Designing a nanobody against a Fusobacterium transcriptional regulator

The target is a transcriptional regulator from Fusobacterium, possibly a single domain of it: MEQIILKNQTSILTAEEVASICKVKIGKAYQIIRVLNKELEKKGFLTLRGRVNREYLLERLGLKESA

The starting nanobody, numbered sequentially along its chain: AVQLQASGGGFVQPGGSLRLSCAASGFTSGIFVDGWFRQAPGKEREFVSAIDAFIGITYYADSVKGRFTISRDNSKNTVYLQMNSLRAEDTATYYCARVEDSDDDDVGRPEEYSVWGQGTQVTVSS

The two are predicted to dock like this:
Amino acid sequence: MEQIILKNQTSILTAEEVASICKVKIGKAYQIIRVLNKELEKKGFLTLRGRVNREYLLERLGLKESA
Amino acid sequence: AVQLQASGGGFVQPGGSLRLSCAASGFTSGIFVDGWFRQAPGKEREFVSAIDAFIGITYYADSVKGRFTISRDNSKNTVYLQMNSLRAEDTATYYCARVEDSDDDDVGRPEEYSVWGQGTQVTVSS
């Protein structure tokens, strides 16, 4: 069986990870995910329920430089 | 540190309108909720309205729903409360406040807010 070496970084966050990053309760984290995914869908991106793109969250928080 | 400055109060007849402003100064980042509370003499401070600055969700007390509208101008770091169809019972000192970690159950509780502005008086009288 082939061994797959994976990078440690993930690009998709769970609600629990969002709550930790944003320092909010889990209920707020789900609200954030819902709103950000609606924004991404308007931009033409596919989204997953209960998950959000890590880079997009950080961009909206002002914690990352856009290229 | 964040400082809040409320303004826009005054005297108005019943059925009239006023717009309150709450300007924030100082560095702010991250996720927060800005809220309006009011207090009439001899009464406890009561929740009026709030807005989540990150995702834009708004909250209203039942007594003001449909008459008041909260909004925020991010470029000016200012939150507004448009008060229409004012009644004598709306007479109070209005305070703005900020909290960084609140949810739907906590947004109406004044003890959850860590930063408070000075009050602005609204008087509704014929």
């Amino acid at each position: 069986m082939e061994q797959i070496i994976l990078k440690n970084q993930t690009s998709i966050l769970t609600a629990e990870e969002v709550a930790s990053i944003c320092k909010v309760k889990i209920g707020k984290a789900y609200q954030i995910i819902r709103v950000l995914n609606k924004e991404l869908e308007k931009k033409g991106f596919l989204t997953l329920r209960g998950r959000v793109n890590r880079e997009y969250l950080l961009e909206r928080l002002g914690l990352k430089e856009s290229a | 540190a964040v400082q809040l400055q409320a303004s826009g109060g005054g005297f108005v007849q019943p059925g009239g309108s006023l717009r309150l402003s709450c300007a924030a100064s100082g560095f702010t980042s991250g996720i927060f909720v800005d809220g309006w509370f009011r207090q009439a003499p001899g009464k406890e401070r009561e929740f009026v309205s709030a807005i989540d600055a990150f995702i834009g969700i708004t909250y209203y007390a039942d007594s003001v729903k449909g008459r008041f509208t909260i909004s925020r101008d991010n470029s000016k770091n200012t939150v507004y409360l448009q008060m229409n169809s004012l009644r004598a019972e709306d007479t109070a000192t209005y305070y703005c406040a900020r909290v960084e970690d609140s949810d739907d159950d906590d947004v109406g509780r004044p003890e959850e807010y860590s930063v408070w502005g000075q009050g602005t008086q609204v008087t509704v009288s014929s």

All structures and binding effects here are computed rather than measured, and may be mistaken.

Problem: Does the nanobody edit I55→L, in CDR2, improve binding to the target?

Solution: Yes, an improvement is predicted. Leucine rests against target Q31, I32 and V35, as isoleucine does, so moving the side-chain branch may simply suit this helical patch better. Elsewhere, binder D103 gains contact with target K28 and binder D104 forms a salt bridge to target R34, while binder D106 loses its bridge to target K25. This variant becomes the parent, the best design so far and the one receiving new edits.

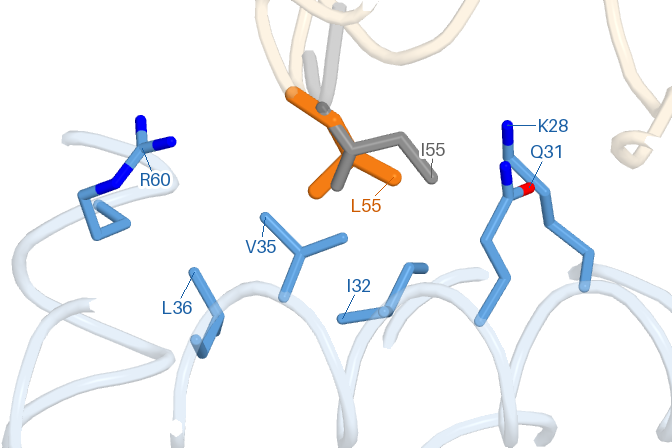
I55→L, with the old side chain gray, the new one orange, and target residues including Q31, I32 and V35 blue. In every panel, a dashed line is a polar contact in that particular model; the text follows the consensus of the predictions, so the two can differ.

Problem: Predict the effect of F54→P, in CDR2, on complex formation.

Solution: Complex formation is predicted to be strongly disfavoured. In the parent, F54 nestles against target I32, R60 and L61, and its backbone hydrogen-bonds to R60. The proline variant cannot be placed reliably. Losing the aromatic ring and constraining the backbone could both contribute, and F54 stays.

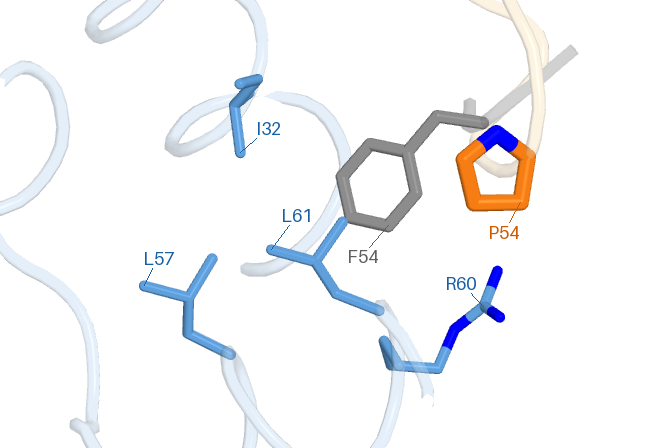
F54→P beside target I32, L57, R60 and L61.

Problem: Would dropping the CDR3 edit D101→Y from the panel mean missing a better binder?

Solution: No, drop it; predicted binding declines sharply. Binder D101 lies against the target loop at V24 and K25 and hydrogen-bonds to the K25 backbone. With tyrosine, no dependable binding arrangement emerges, perhaps because a bulky ring cannot reproduce that close polar fit.

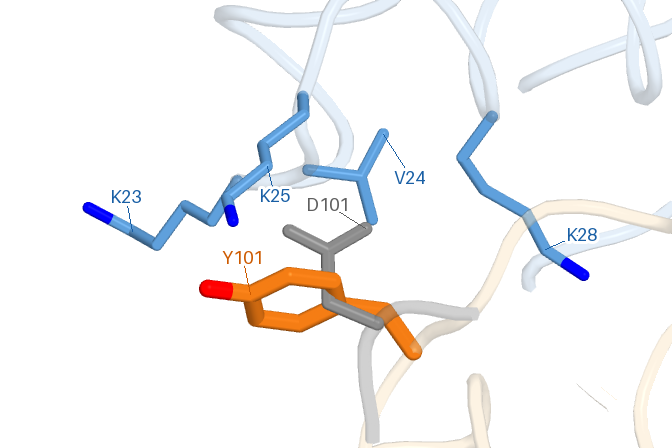
D101→Y overlaid on the parent's pose, with target K23, V24, K25 and K28.

Problem: Does D52→T, in CDR2, represent an improvement in binding?

Solution: No, a large regression is predicted. Binder D52 forms a salt bridge with target K28, whereas the threonine variant's position on the target is uncertain. Threonine is polar but neutral, which suggests that the negative charge matters here.

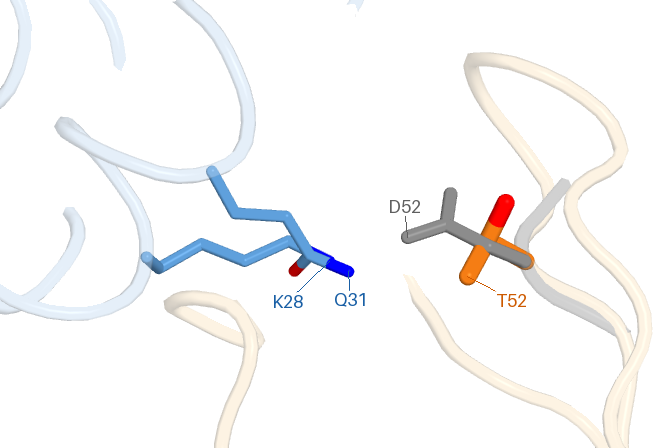
D52→T superimposed on the parent's pose, near target K28 and Q31.

Problem: How is I57→R, in CDR2, expected to affect complex formation?

Solution: It is expected to disfavour the complex heavily. Binder I57 touches target Q31 and V35, and the arginine variant yields no trustworthy arrangement. A long, positive side chain may suit that surface poorly, particularly with target R34 nearby.

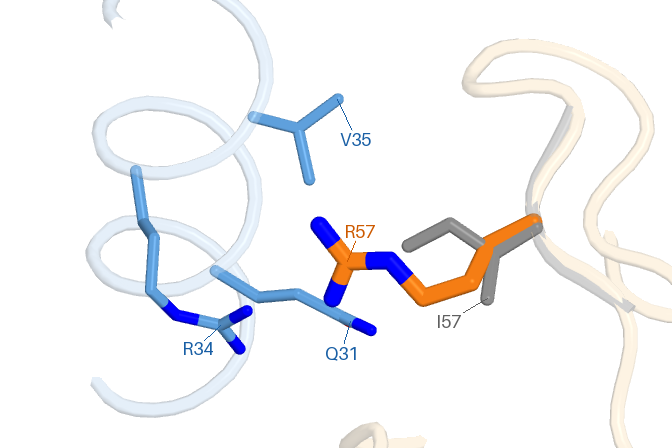
I57→R laid onto the parent's pose, with target Q31, R34 and V35.

Problem: Suppose V33→T, in CDR1, is left off the panel. Is a better binder missed?

Solution: No, leave it off; predicted binding declines. Both valine and threonine only graze target K28, but binder I57 loses contact with target V35, and binder D103 with target K28. Replacing a methyl group with a hydroxyl may disturb how the neighbouring loops sit.

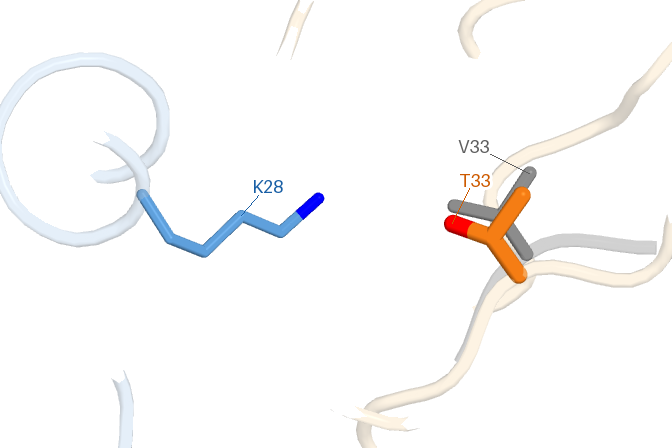
V33→T next to target K28.

Problem: Does combining Y59→A in CDR2 with D101→E in CDR3 improve binding?

Solution: No, the prediction is a severe regression. In the parent, Y59 hydrogen-bonds to target Q31, and D101 fits against target V24 and K25. The variant has no reliable placement. Alanine removes the ring and its hydroxyl, while glutamate holds the same charge farther out, but their separate effects cannot be told apart.

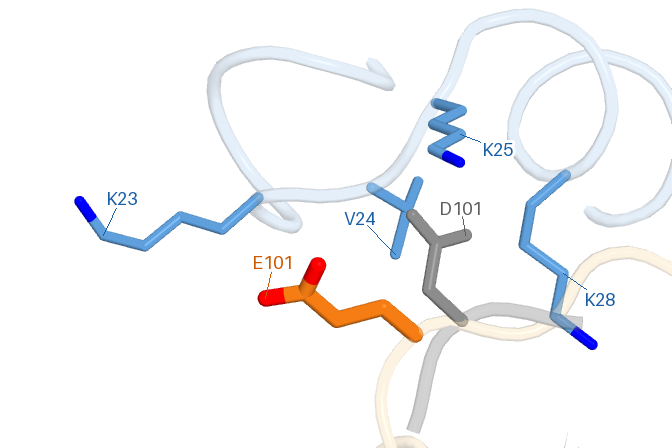
D101→E overlaid on the parent's pose, beside target K23, V24, K25 and K28.

Problem: Predict the outcome of D104→I, in CDR3, for complex formation.

Solution: The complex is predicted to be much less favourable. Binder D104 pairs with target R34, and with isoleucine the model settles on no convincing arrangement. A hydrocarbon side chain cannot form that salt bridge, which plausibly explains the loss.

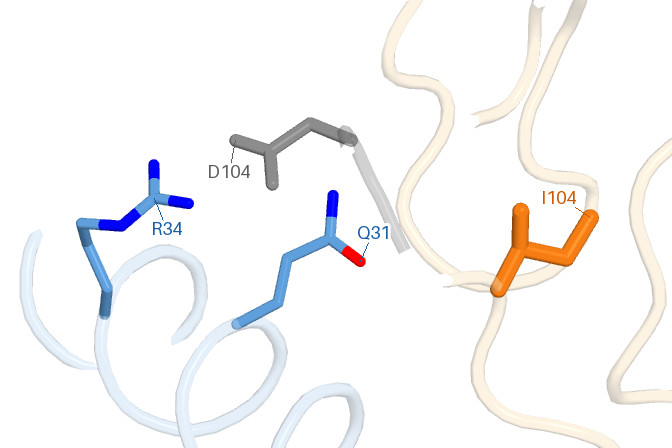
D104→I laid onto the parent's pose, with target Q31 and R34.

Problem: Would omitting D104→S, at the same position, mean overlooking a better binder?

Solution: No, omit it; modelled binding falls steeply. Serine gives up the bridge to target R34 and only brushes target Q31. Binder Y59 also loses its hydrogen bond to Q31, and binder I57 and D101 lose their packing against target V35 and K25, respectively. Polarity alone seems insufficient at position 104.

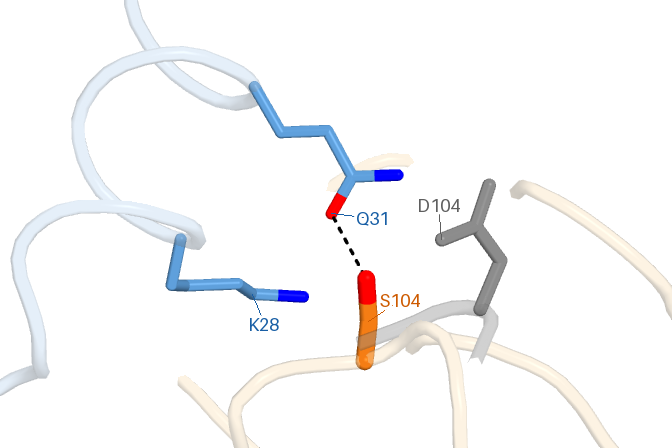
D104→S with the parent laid onto the variant's pose, near target K28 and Q31.

Problem: Is L55→E, in CDR2, an improvement in binding?

Solution: No, it is a large predicted regression. Binder L55 covers target Q31, I32 and V35, while the glutamate variant cannot be positioned with confidence. Burying a carboxylate against this largely nonpolar patch probably costs too much in lost hydration.

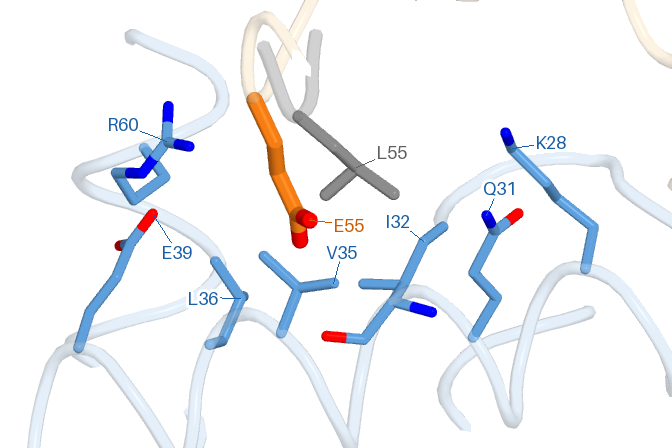
L55→E superimposed on the parent's pose, among target residues including Q31, I32 and V35.

Problem: What does S102→A, in CDR3, do to complex formation?

Solution: Complex formation is predicted to be favoured. Both residues hydrogen-bond to target K28 through their backbone, so that bond does not need the serine hydroxyl. Binder I57 loses its contact with target Q31, and the contacts do not explain the gain. The new parent carries L55 and A102.

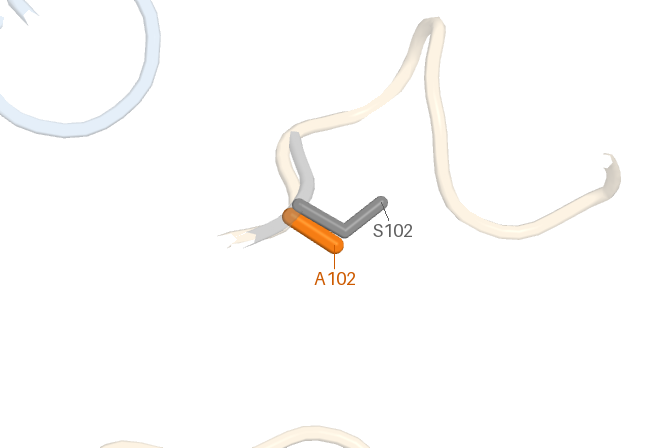
S102→A, with no target residue close enough to be drawn.

Problem: If F54→L, in CDR2, is dropped from the panel, does a better binder go with it?

Solution: No, drop it; computed binding is weaker. Leucine keeps phenylalanine's contacts with target I32, R60 and L61, including the backbone hydrogen bond to R60. Since the partners are unchanged, the difference may lie in how fully the broad aromatic ring covers them.

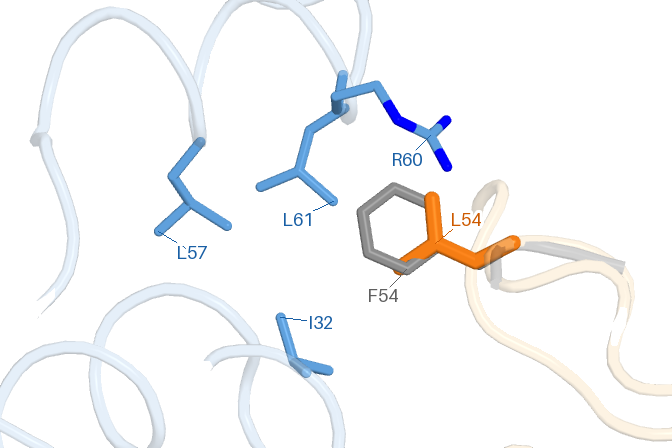
F54→L against target I32, L57, R60 and L61.

Problem: Does D104→E, in CDR3, improve binding to the target?

Solution: No; predicted binding is about the same. Glutamate preserves the hydrogen bond to target Q31 and the salt bridge to target R34 that aspartate makes in this parent. Alongside the isoleucine and serine variants, this suggests that charge matters more than length here. The parent keeps D104.

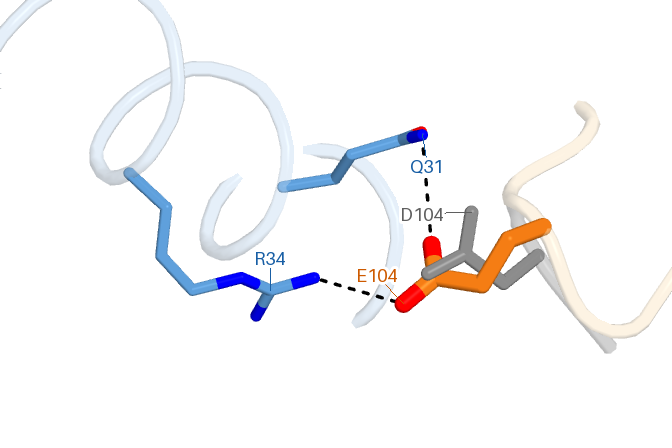
D104→E beside target Q31 and R34.

Problem: Predict how G56→R in CDR2, together with D104→E in CDR3, affects complex formation.

Solution: The pair is predicted to favour the complex. Binder G56 has no steady target contact, whereas R56 sits near target R60, a meeting of like charges that would ordinarily repel. Binder E104 keeps the bonds to target Q31 and R34, and both it and binder D103 now press against Q31.

Because D104→E alone changes little, the gain seems to need R56, either by itself or in concert with E104. Arginine's own contact does not explain it, though replacing a flexible glycine might steady the loop. Both edits join the parent.

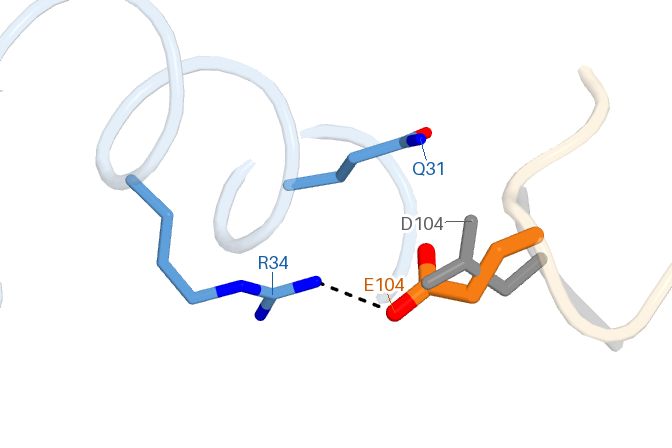
The D104→E edit of the pair, with target Q31 and R34.

Problem: Would leaving out the variant with L55→D and R56→N, both in CDR2, mean missing a better binder?

Solution: No, leave it out; predicted binding is far weaker. The parent sets L55 on target Q31, I32 and V35 and holds R56 near target R60, but the variant finds no dependable placement. An acid at position 55 echoes L55→E, although neither edit can be blamed individually.

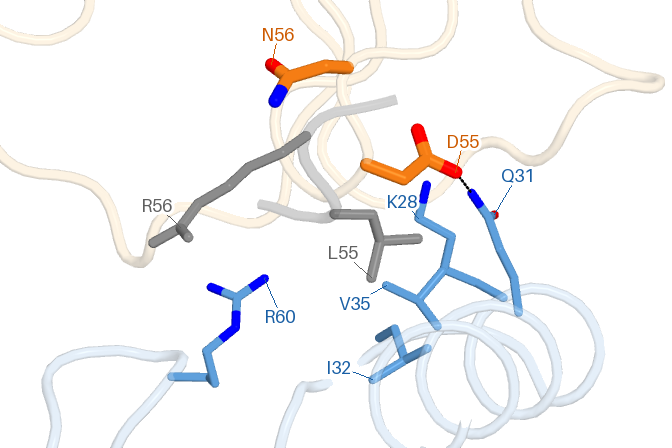
L55→D and R56→N near target K28, Q31, I32, V35 and R60.

Problem: Does the CDR3 edit A102→D represent an improvement in binding?

Solution: No, a large regression is computed. In place of alanine's backbone hydrogen bond to target K28, aspartate lies against that lysine and forms a salt bridge. However, binder D103 loses contact with target G27 and Q31, and binder E104 loses its hydrogen bond to Q31. The new bridge appears to come at the expense of the surrounding loop's fit.

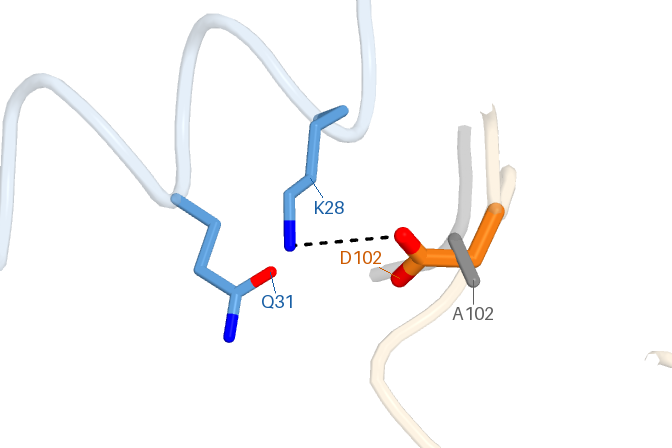
A102→D with target K28 and Q31.

Problem: Predict the effect of L55→V, in CDR2, on complex formation.

Solution: Complex formation is predicted to be disfavoured. Valine keeps leucine's contacts with target I32 and V35 but no longer reaches target Q31, and binder E104 also loses its packing there. Valine is probably too short to span the patch, and L55 stays.

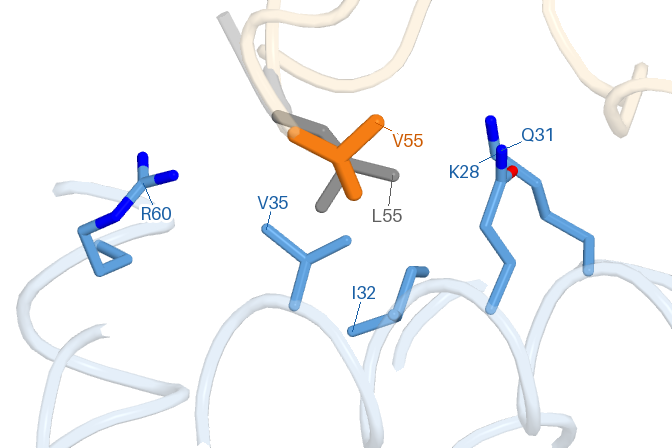
L55→V among target K28, Q31, I32, V35 and R60.

The best design overall carries I55→L, G56→R, S102→A and D104→E, and is predicted to bind far better than the start, with a confidently modelled interface.

Its sequence: AVQLQASGGGFVQPGGSLRLSCAASGFTSGIFVDGWFRQAPGKEREFVSAIDAFLRITYYADSVKGRFTISRDNSKNTVYLQMNSLRAEDTATYYCARVEDADEDDVGRPEEYSVWGQGTQVTVSS

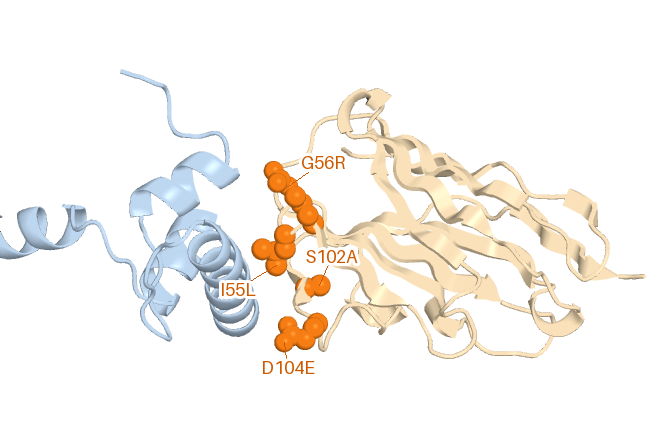
The whole final complex, with the target pale blue, the binder pale orange, and side chains that differ from the start as orange spheres.

Against this target, the predictions favour a binder that covers the nonpolar helical surface and offers acids to the nearby basic residues. Phenylalanine is preferred at binder position 54, against target I32, R60 and L61, and leucine at 55, across target Q31, I32 and V35. Binder I31 adds contact with target C22 and L61, and binder Y59 hydrogen-bonds to target Q31, though neither is edited on its own.

On the polar side, the predictions favour binder D52 opposite target K28, binder D101 at the target's V24 and K25 loop, and either acid at binder position 104 opposite target R34. Small, neutral alanine is preferred at 102, next to binder D103, which lies against target G27, K28 and Q31. Arginine at 56 is favoured alongside E104, for reasons that remain unclear.

The predictions argue against proline or leucine at binder position 54, an acid or the shorter valine at 55, arginine at 57, threonine at 33, tyrosine at 101, and removing the charge at 52 or 104. They also disfavour aspartate at 102, where an added salt bridge comes with the loss of neighbouring contacts.